# Fitting a nanobody to a TPR domain protein

The starting design is a 120-residue nanobody that lies against a largely helical surface of its target, a TPR domain protein from Spirochaetaceae. All structures and binding outcomes described here are computed predictions, and none comes from an assay.

Target sequence: MQKGIHLYKEGKFQEALRFFRSIDVEEDQYSQVSYYLGLCYTRLEQYDEALIYLDQVIASSDDFAQAYQSRMVIGYIYAETGRYRLAEFEFQHLLDEGYESARVHAALGYILYEQGNIPGSIKNLEEALNIDPENPTALNSLAFIMADQGLRLSVARDYIRRALNIRPDSAAYMDTLGWVLFKSGELEGAMKALKKARDLAPDEKEIQEHFAHVKKAGMINS

Starting nanobody: QVQLQESGGGLVQPGGSLRLSCAASGSISRINFMGWYRQAPGKQREQVATIVRGGIIRYADSVKGRFTISRDNAKNTVYLQMNSLKPEDTAVYYCNAFLDSKLLDDDESWGQGTQVTVSS

Modelled complex:
């Protein structure tokens, strides 16, 4: 067990996967092996395999922390594969079991936004900030949603500045800053932020789209 | 980071009681839930009791009715009241906190452990 866990924590996911697939353990360790197989497959973006093992952890159900983490990972996989209603079910189940986590609320807020439920999204992201006022994911998501909806842009600016103070090198947060500035009418600042976001993550399609959009708007208005 | 400080272990006769304490310090707003694990010599570490932020409590079957987990939010301290102790409860008891962090990175904090010995 510990050798495989150590490999996983070192980022050696293929080696950890091989270890956990080969290990022979007593029945009381089956869910722990399934849990780490699920994590390894998730890290390797083998989502179908990951779901099989994470479902086994939930079905065997004797370690509360592993059940919590397995549902978070399942929700993440559903979100990554565009299955937002399934992701919502998993995150809501965690809240129903009494997990008052800023991360759960932030994840649910994102999922509700992707489904077009703006009020539900904002409610959950605000709850994430009530639990952890410096949660950078919730700060960024609220800033983006406010900008995208044209709502409370000065608050959005405050939130994204706080998120960037925590993670200054985040391409996603720099992209959100650019979008907030653009919606605030600050075209030069928006372009600067979006250029930096693009430089940080050149292959990110959404950032490329935002950059192109703001560049086009700047050309029309000049 | 979160630091965990355990106390309250010791030697006790069968049928006796002990109360373990675990005080949390540091980035405590990031704690999702806390609990107690134990490891007997030659055995795997096993979950004993867990308490989540929302107040839901879970016990291992082997300790139900004998152990009680509780929380003092003002002191950021979790307690394990252990009654009717048996020799099979002999183990090192570890406090654990699960932290709000990146999803796929298991982020947890462990105490140093406190020895509980139940012998006549």
């Amino acid at each position: 067990m510990q050798k495989g866990i150590h490999l996983y924590k070192e980022g050696k996911f293929q080696e950890a996967l091989r270890f956990f697939r080969s290990i022979d353990v007593e029945e009381d360790q089956y869910s722990q092996v399934s849990y780490y197989l699920g994590l390894c497959y998730t890290r390797l973006e083998q989502y179908d395999e990951a779901l099989i093992y994470l479902d086994q952890v939930i079905a065997s159900s004797d370690d509360f922390a592993q059940a919590y983490q397995s549902r978070m990972v399942i929700g993440y996989i559903y979100a990554e594969t565009g299955r937002y209603r399934l992701a919502e079910f998993e995150f809501q189940h965690l809240l129903d079991e009494g997990y008052e986590s800023a991360r759960v609320h932030a994840a649910l807020g994102y999922i509700l936004y992707e489904q077009g439920n703006i009020p539900g999204s904002i409610k959950n992201l605000e709850e994430a900030l009530n639990i952890d006022p410096e949660n950078p994911t919730a700060l960024n998501s609220l800033a983006f949603i406010m900008a995208d909806q044209g709502l409370r842009l000065s608050v959005a600016r405050d939130y994204i500045r706080r998120a960037l103070n925590i993670r200054p090198d985040s391409a996603a947060y720099m992209d959100t800053l650019g979008w907030v500035l653009f919606k605030s009418g600050e075209l030069e600042g928006a372009m600067k932020a979006l250029k930096k976001a693009r430089d940080l993550a050149p292959d990110e399609k959404e950032i490329q789209e935002h950059f192109a959009h703001v560049k086009k708007a700047g050309m029309i208005n000049s | 980071q979160v630091q965990l400080q355990e106390s309250g272990g010791g030697l006790v006769q069968p049928g006796g009681s002990l109360r373990l304490s675990c005080a949390a310090s540091g980035s405590i707003s990031r704690i999702n839930f806390m609990g107690w694990y134990r490891q007997a010599p030659g055995k795997q570490r096993e979950q004993v009791a867990t308490i989540v932020r929302g107040g839901i409590i879970r016990y291992a079957d082997s300790v139900k009715g004998r152990f009680t987990i509780s929380r003092d939010n003002a002191k950021n301290t979790v307690y394990l009241q252990m009654n009717s102790l048996k020799p099979e409860d002999t183990a090192v008891y570890y406090c654990n906190a699960f932290l709000d962090s990146k999803l796929l990175d298991d982020d947890e904090s462990w105490g140093q452990g406190t020895q509980v010995t139940v012998s006549s």

Numbering runs sequentially along each chain and follows no antibody scheme. The binder's CDR1 rests on target A65, Y68 and Y99, while CDR2 extends from target F64 to I131. CDR3 reaches target R103 and the helices bearing Y35, R43 and Y76. Each design modifies the running best, initially this nanobody.

## D105->A

Binder D105, in CDR3, forms a salt bridge with target R43. The D105->A mutant should bind about as avidly as the running best, which stays in place. Alanine only grazes target R43 and Q69, so the bridge seems to contribute little.

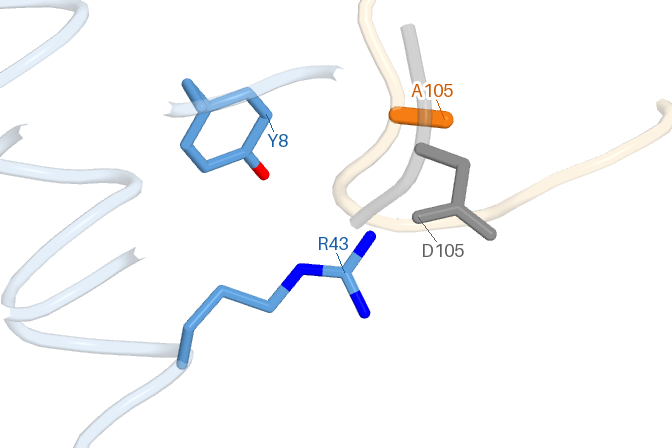
Binder D105->A near target Y8 and R43, with the old side chain gray, the new one orange and target residues blue. Only one of the repeated predictions is pictured each time, with dashes for its possible hydrogen bonds; the text counts only contacts that most of the models share.

## N32->R and R53->K

Binder N32, in CDR1, hydrogen-bonds to target Y68, and binder R53, in CDR2, packs against target I131. The variant's predicted affinity comes out behind the running best, and the pair is dropped. The complex cannot be modelled with confidence, leaving no contacts to explain the loss.

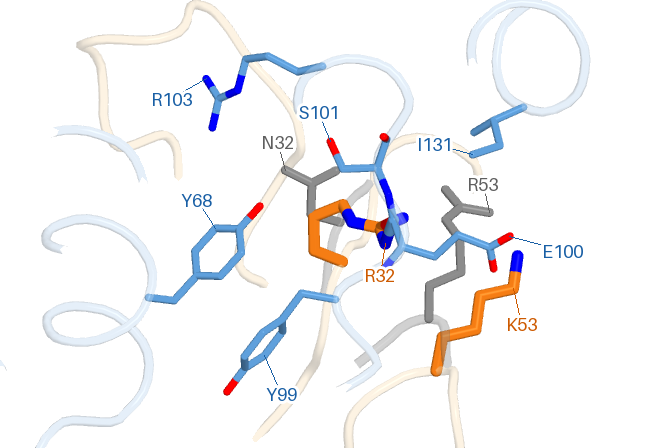
Binder N32->R and R53->K with target Y68, Y99, R103 and I131.

## T50->N and L104->M

In CDR2, binder T50 touches target F64. In CDR3, binder L104 lies against target T42, R43 and V73, its backbone hydrogen-bonded to target Y8. Our model suggests that these substitutions leave recognition essentially unchanged, and neither is retained. Both new residues keep the old contacts, and methionine adds target L39, apparently to little effect.

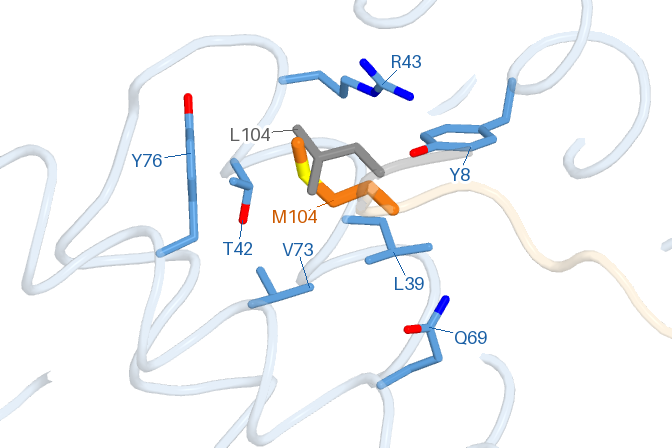
Binder L104->M among target L39, T42, R43 and V73.

## D100->K

Binder D100, in CDR3, makes a salt bridge with target R103 but also sits near the like-charged target D132. With lysine here, the binder is expected to bind far less strongly, so aspartate stays. No reliable pose emerges, though repulsion between lysine and target R103 is a plausible cause.

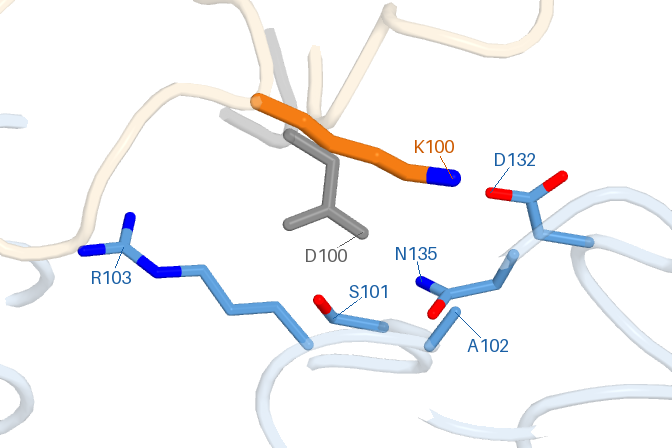
Binder D100->K near target R103 and D132.

## F33->L and F98->L

Binder F33, in CDR1, covers target A65, Y68 and Y99, and binder F98, in CDR3, also touches A65. The double leucine mutant should bind more avidly, and it becomes the running best.

Binder L33 keeps target A65 and Y68, while binder L98 touches A65 and Y99. Nearby, binder N32 gains a hydrogen bond to target Y99, and binder V52 reaches target Y68. Smaller hydrophobic side chains may let the loops settle against these tyrosines, although neither substitution can be credited separately.

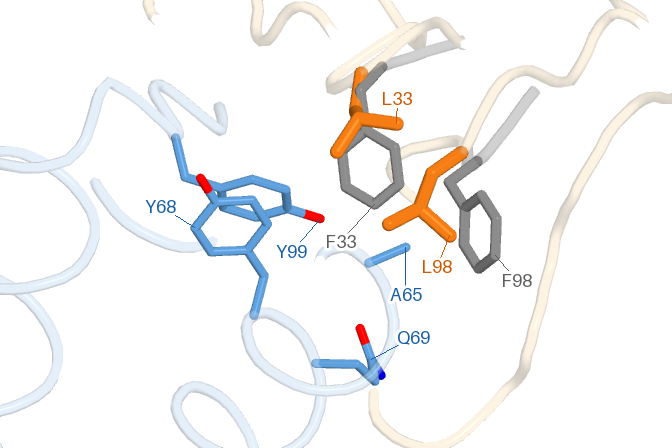
Binder F33->L and F98->L against target A65, Y68 and Y99.

## V52->L and G54->I

In CDR2, binder V52 rests on target Y68, G98 and Y99, and binder G54 shares a backbone-to-backbone hydrogen bond with G98. Set against the running best, this variant falls behind in computed affinity and is discarded. Leucine keeps valine's partners, while isoleucine presses on target G98 and E100 without the hydrogen bond. The added bulk may prevent a close backbone approach.

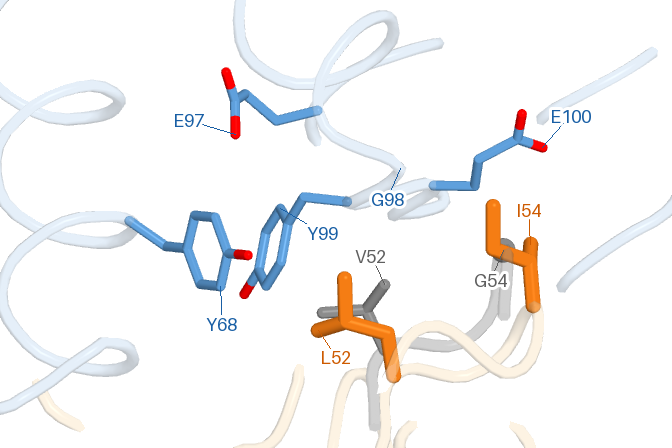
Binder V52->L and G54->I beside target Y68, G98, Y99 and E100.

## L104->K

Binder L104 contacts target T42, R43 and V73, with backbone hydrogen bonds to target Y8 and R43. Our model suggests that lysine hardly affects recognition, so the running best stands. Lysine touches target Y76 and brings a like charge close to R43, while binder D106 gains a salt bridge with target K9. This part of CDR3 may rearrange enough to offset the repulsion.

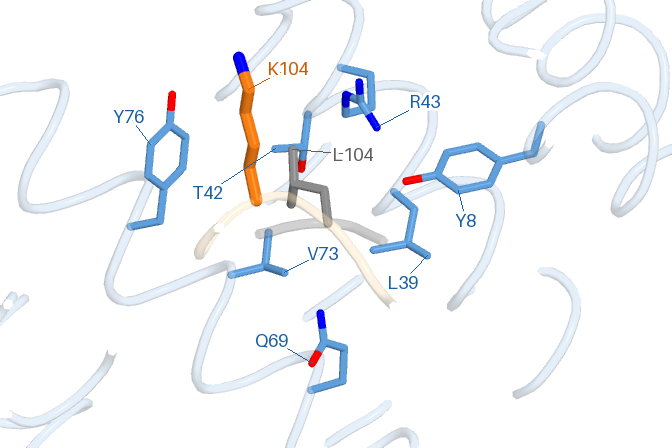
Binder L104->K among target T42, R43, V73 and Y76.

## V52->T and L98->F

Binder V52 touches target Y68, G98 and Y99, and binder L98 touches target A65 and Y99. Given these substitutions, the nanobody is predicted to bind less strongly, and the pair is set aside.

Threonine adds hydrogen bonds to the backbone of target E97 and G98, and phenylalanine adds contact with target Q69. However, the binder's framework residues Y37 and Q47 lose contacts with target D63. The restored ring may shift the nanobody, but this design cannot separate the two effects.

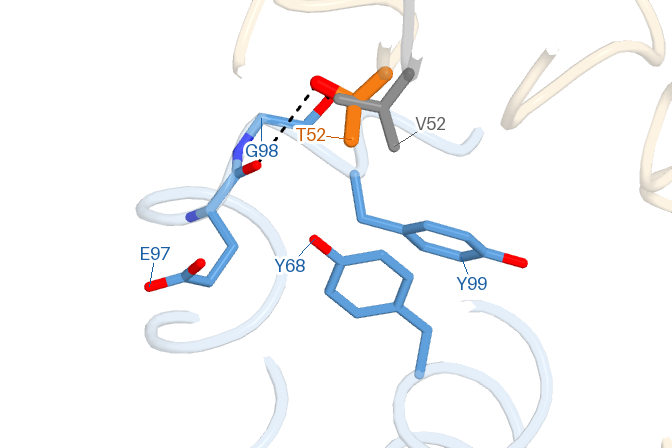
Binder V52->T beside target Y68, E97, G98 and Y99.

## R58->S

Binder R58, in CDR2, lies on target F64 and forms a salt bridge with target E97. The R58->S mutant should bind less avidly than the running best, so arginine remains. Serine still touches F64 but cannot pair with E97, suggesting that this salt bridge matters.

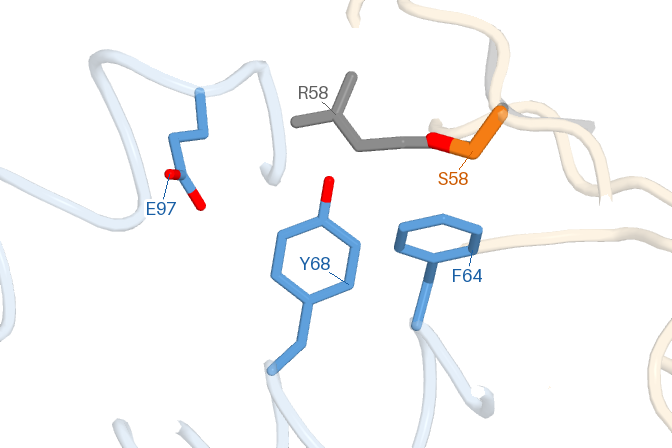
Binder R58->S near target F64 and E97.

## G54->K

Binder G54 hydrogen-bonds to target G98, backbone to backbone. The lysine variant trails the running best in predicted affinity and is not kept. Like isoleucine, lysine contacts target G98 and E100 and loses the hydrogen bond. Two very different side chains thus share a defect, which suggests that this position needs glycine's small size or backbone freedom.

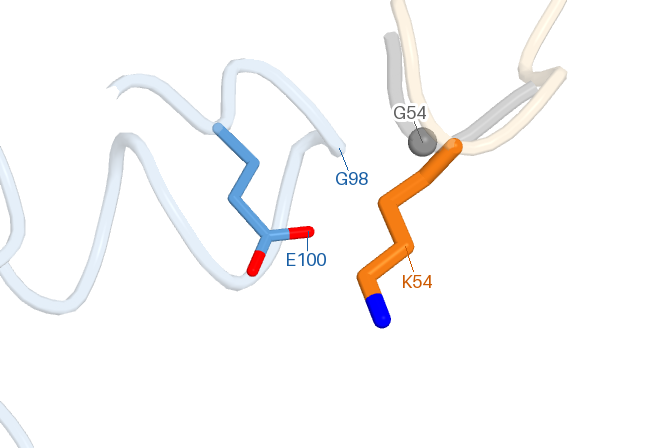
Binder G54->K beside target G98 and E100.

## R58->W and D100->E

Binder R58 contacts target F64 and pairs with target E97. Binder D100 now hydrogen-bonds to target S101 and the backbone of target R103. Our model suggests that these substitutions together hinder recognition, and both are dropped. Glutamate preserves aspartate's hydrogen bonds, whereas tryptophan keeps F64 but forfeits the salt bridge. That loss echoes R58->S, although the longer glutamate could also contribute.

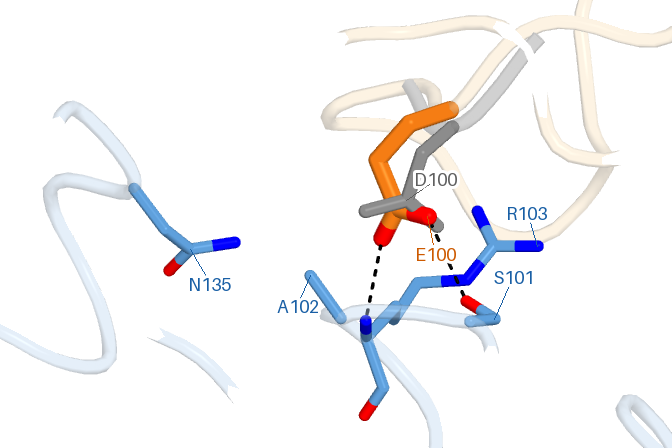
Binder D100->E near target S101, A102 and R103.

## R53->E and I56->V

In CDR2, binder R53 touches target E100 and I131 and hydrogen-bonds to the E100 backbone, while binder I56 rests on target E97. Edited at both sites, the nanobody is expected to bind much less strongly, so the running best is unchanged. The pose is too uncertain to interpret. Glutamate may be repelled by target E100, but a cost from shortening isoleucine cannot be excluded.

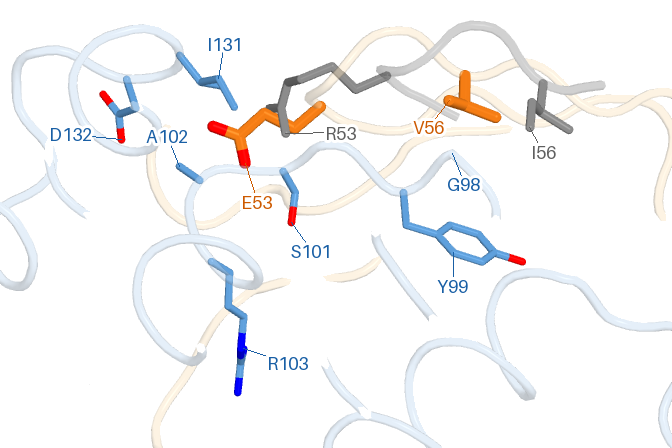
Binder R53->E and I56->V with target G98, Y99, I131 and D132.

## L103->G

Binder L103, in CDR3, packs against target Y76. The L103->G mutant should bind more avidly, and it takes over as the running best. Glycine gives up that packing, and its backbone hydrogen-bonds to target R103. Some neighbouring contacts also change, including the loss of the bond between binder L104 and target Y8. Glycine's flexibility probably allows a loop shape that is worth more than the contacts surrendered.

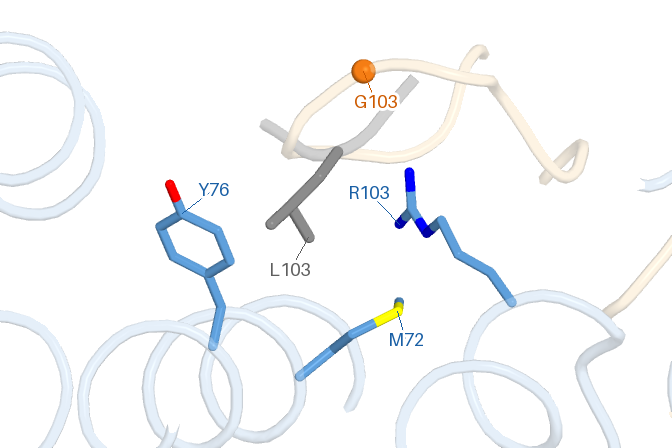
Binder L103->G with target M72, Y76 and R103.

## V52->T

Binder V52 still sits on target Y68, G98 and Y99. The predicted affinity of the V52->T variant comes out ahead, making it the running best. Threonine, similar in shape to valine, keeps all three contacts and adds hydrogen bonds to the backbone of target E97 and G98. Its hydroxyl probably satisfies exposed polar groups without adding bulk. This points to L98->F as the liability in the earlier pairing, although that design also lacked binder G103.

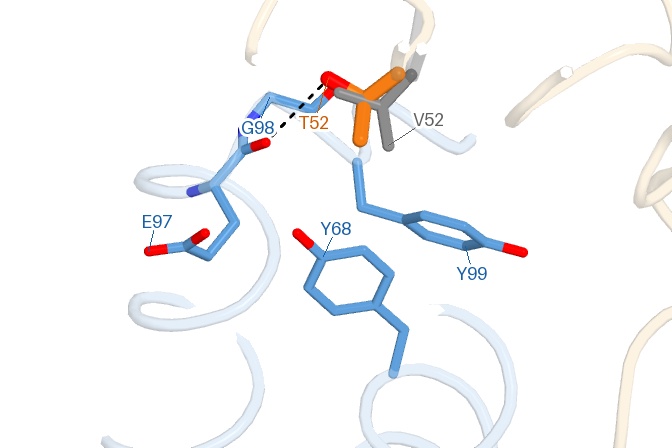
Binder V52->T against target Y68, E97, G98 and Y99.

## The resulting design

The overall best carries F33->L, V52->T, F98->L and L103->G. It is predicted to bind far better than the starting nanobody, and its interface is modelled with confidence.

Final sequence: QVQLQESGGGLVQPGGSLRLSCAASGSISRINLMGWYRQAPGKQREQVATITRGGIIRYADSVKGRFTISRDNAKNTVYLQMNSLKPEDTAVYYCNALLDSKGLDDDESWGQGTQVTVSS

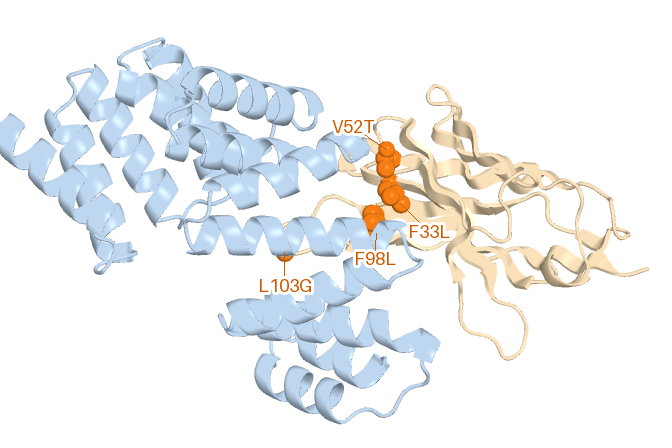
The final complex, with the target pale blue, the binder pale orange and side chains that differ from the start as orange spheres.

## What the target wants

On target A65, Y68 and Y99, the predictions favor leucines together at binder positions 33 and 98 over the original phenylalanines. Along target E97 to E100, they favor a close, hydrogen-bonded CDR2: threonine at binder 52, glycine at 54, and arginine at 58 to pair with E97. Binder R53 is prudent to keep, though it is only ever changed alongside another residue.

Near target S101 and R103, the predictions favor keeping aspartate at binder 100 and placing glycine at 103. Binder positions 104 and 105, near target R43, appear more tolerant. The changes to avoid are bulk at binder 54, loss of the positive charge at 58, lysine at 100 and, less certainly, an acidic residue at 53.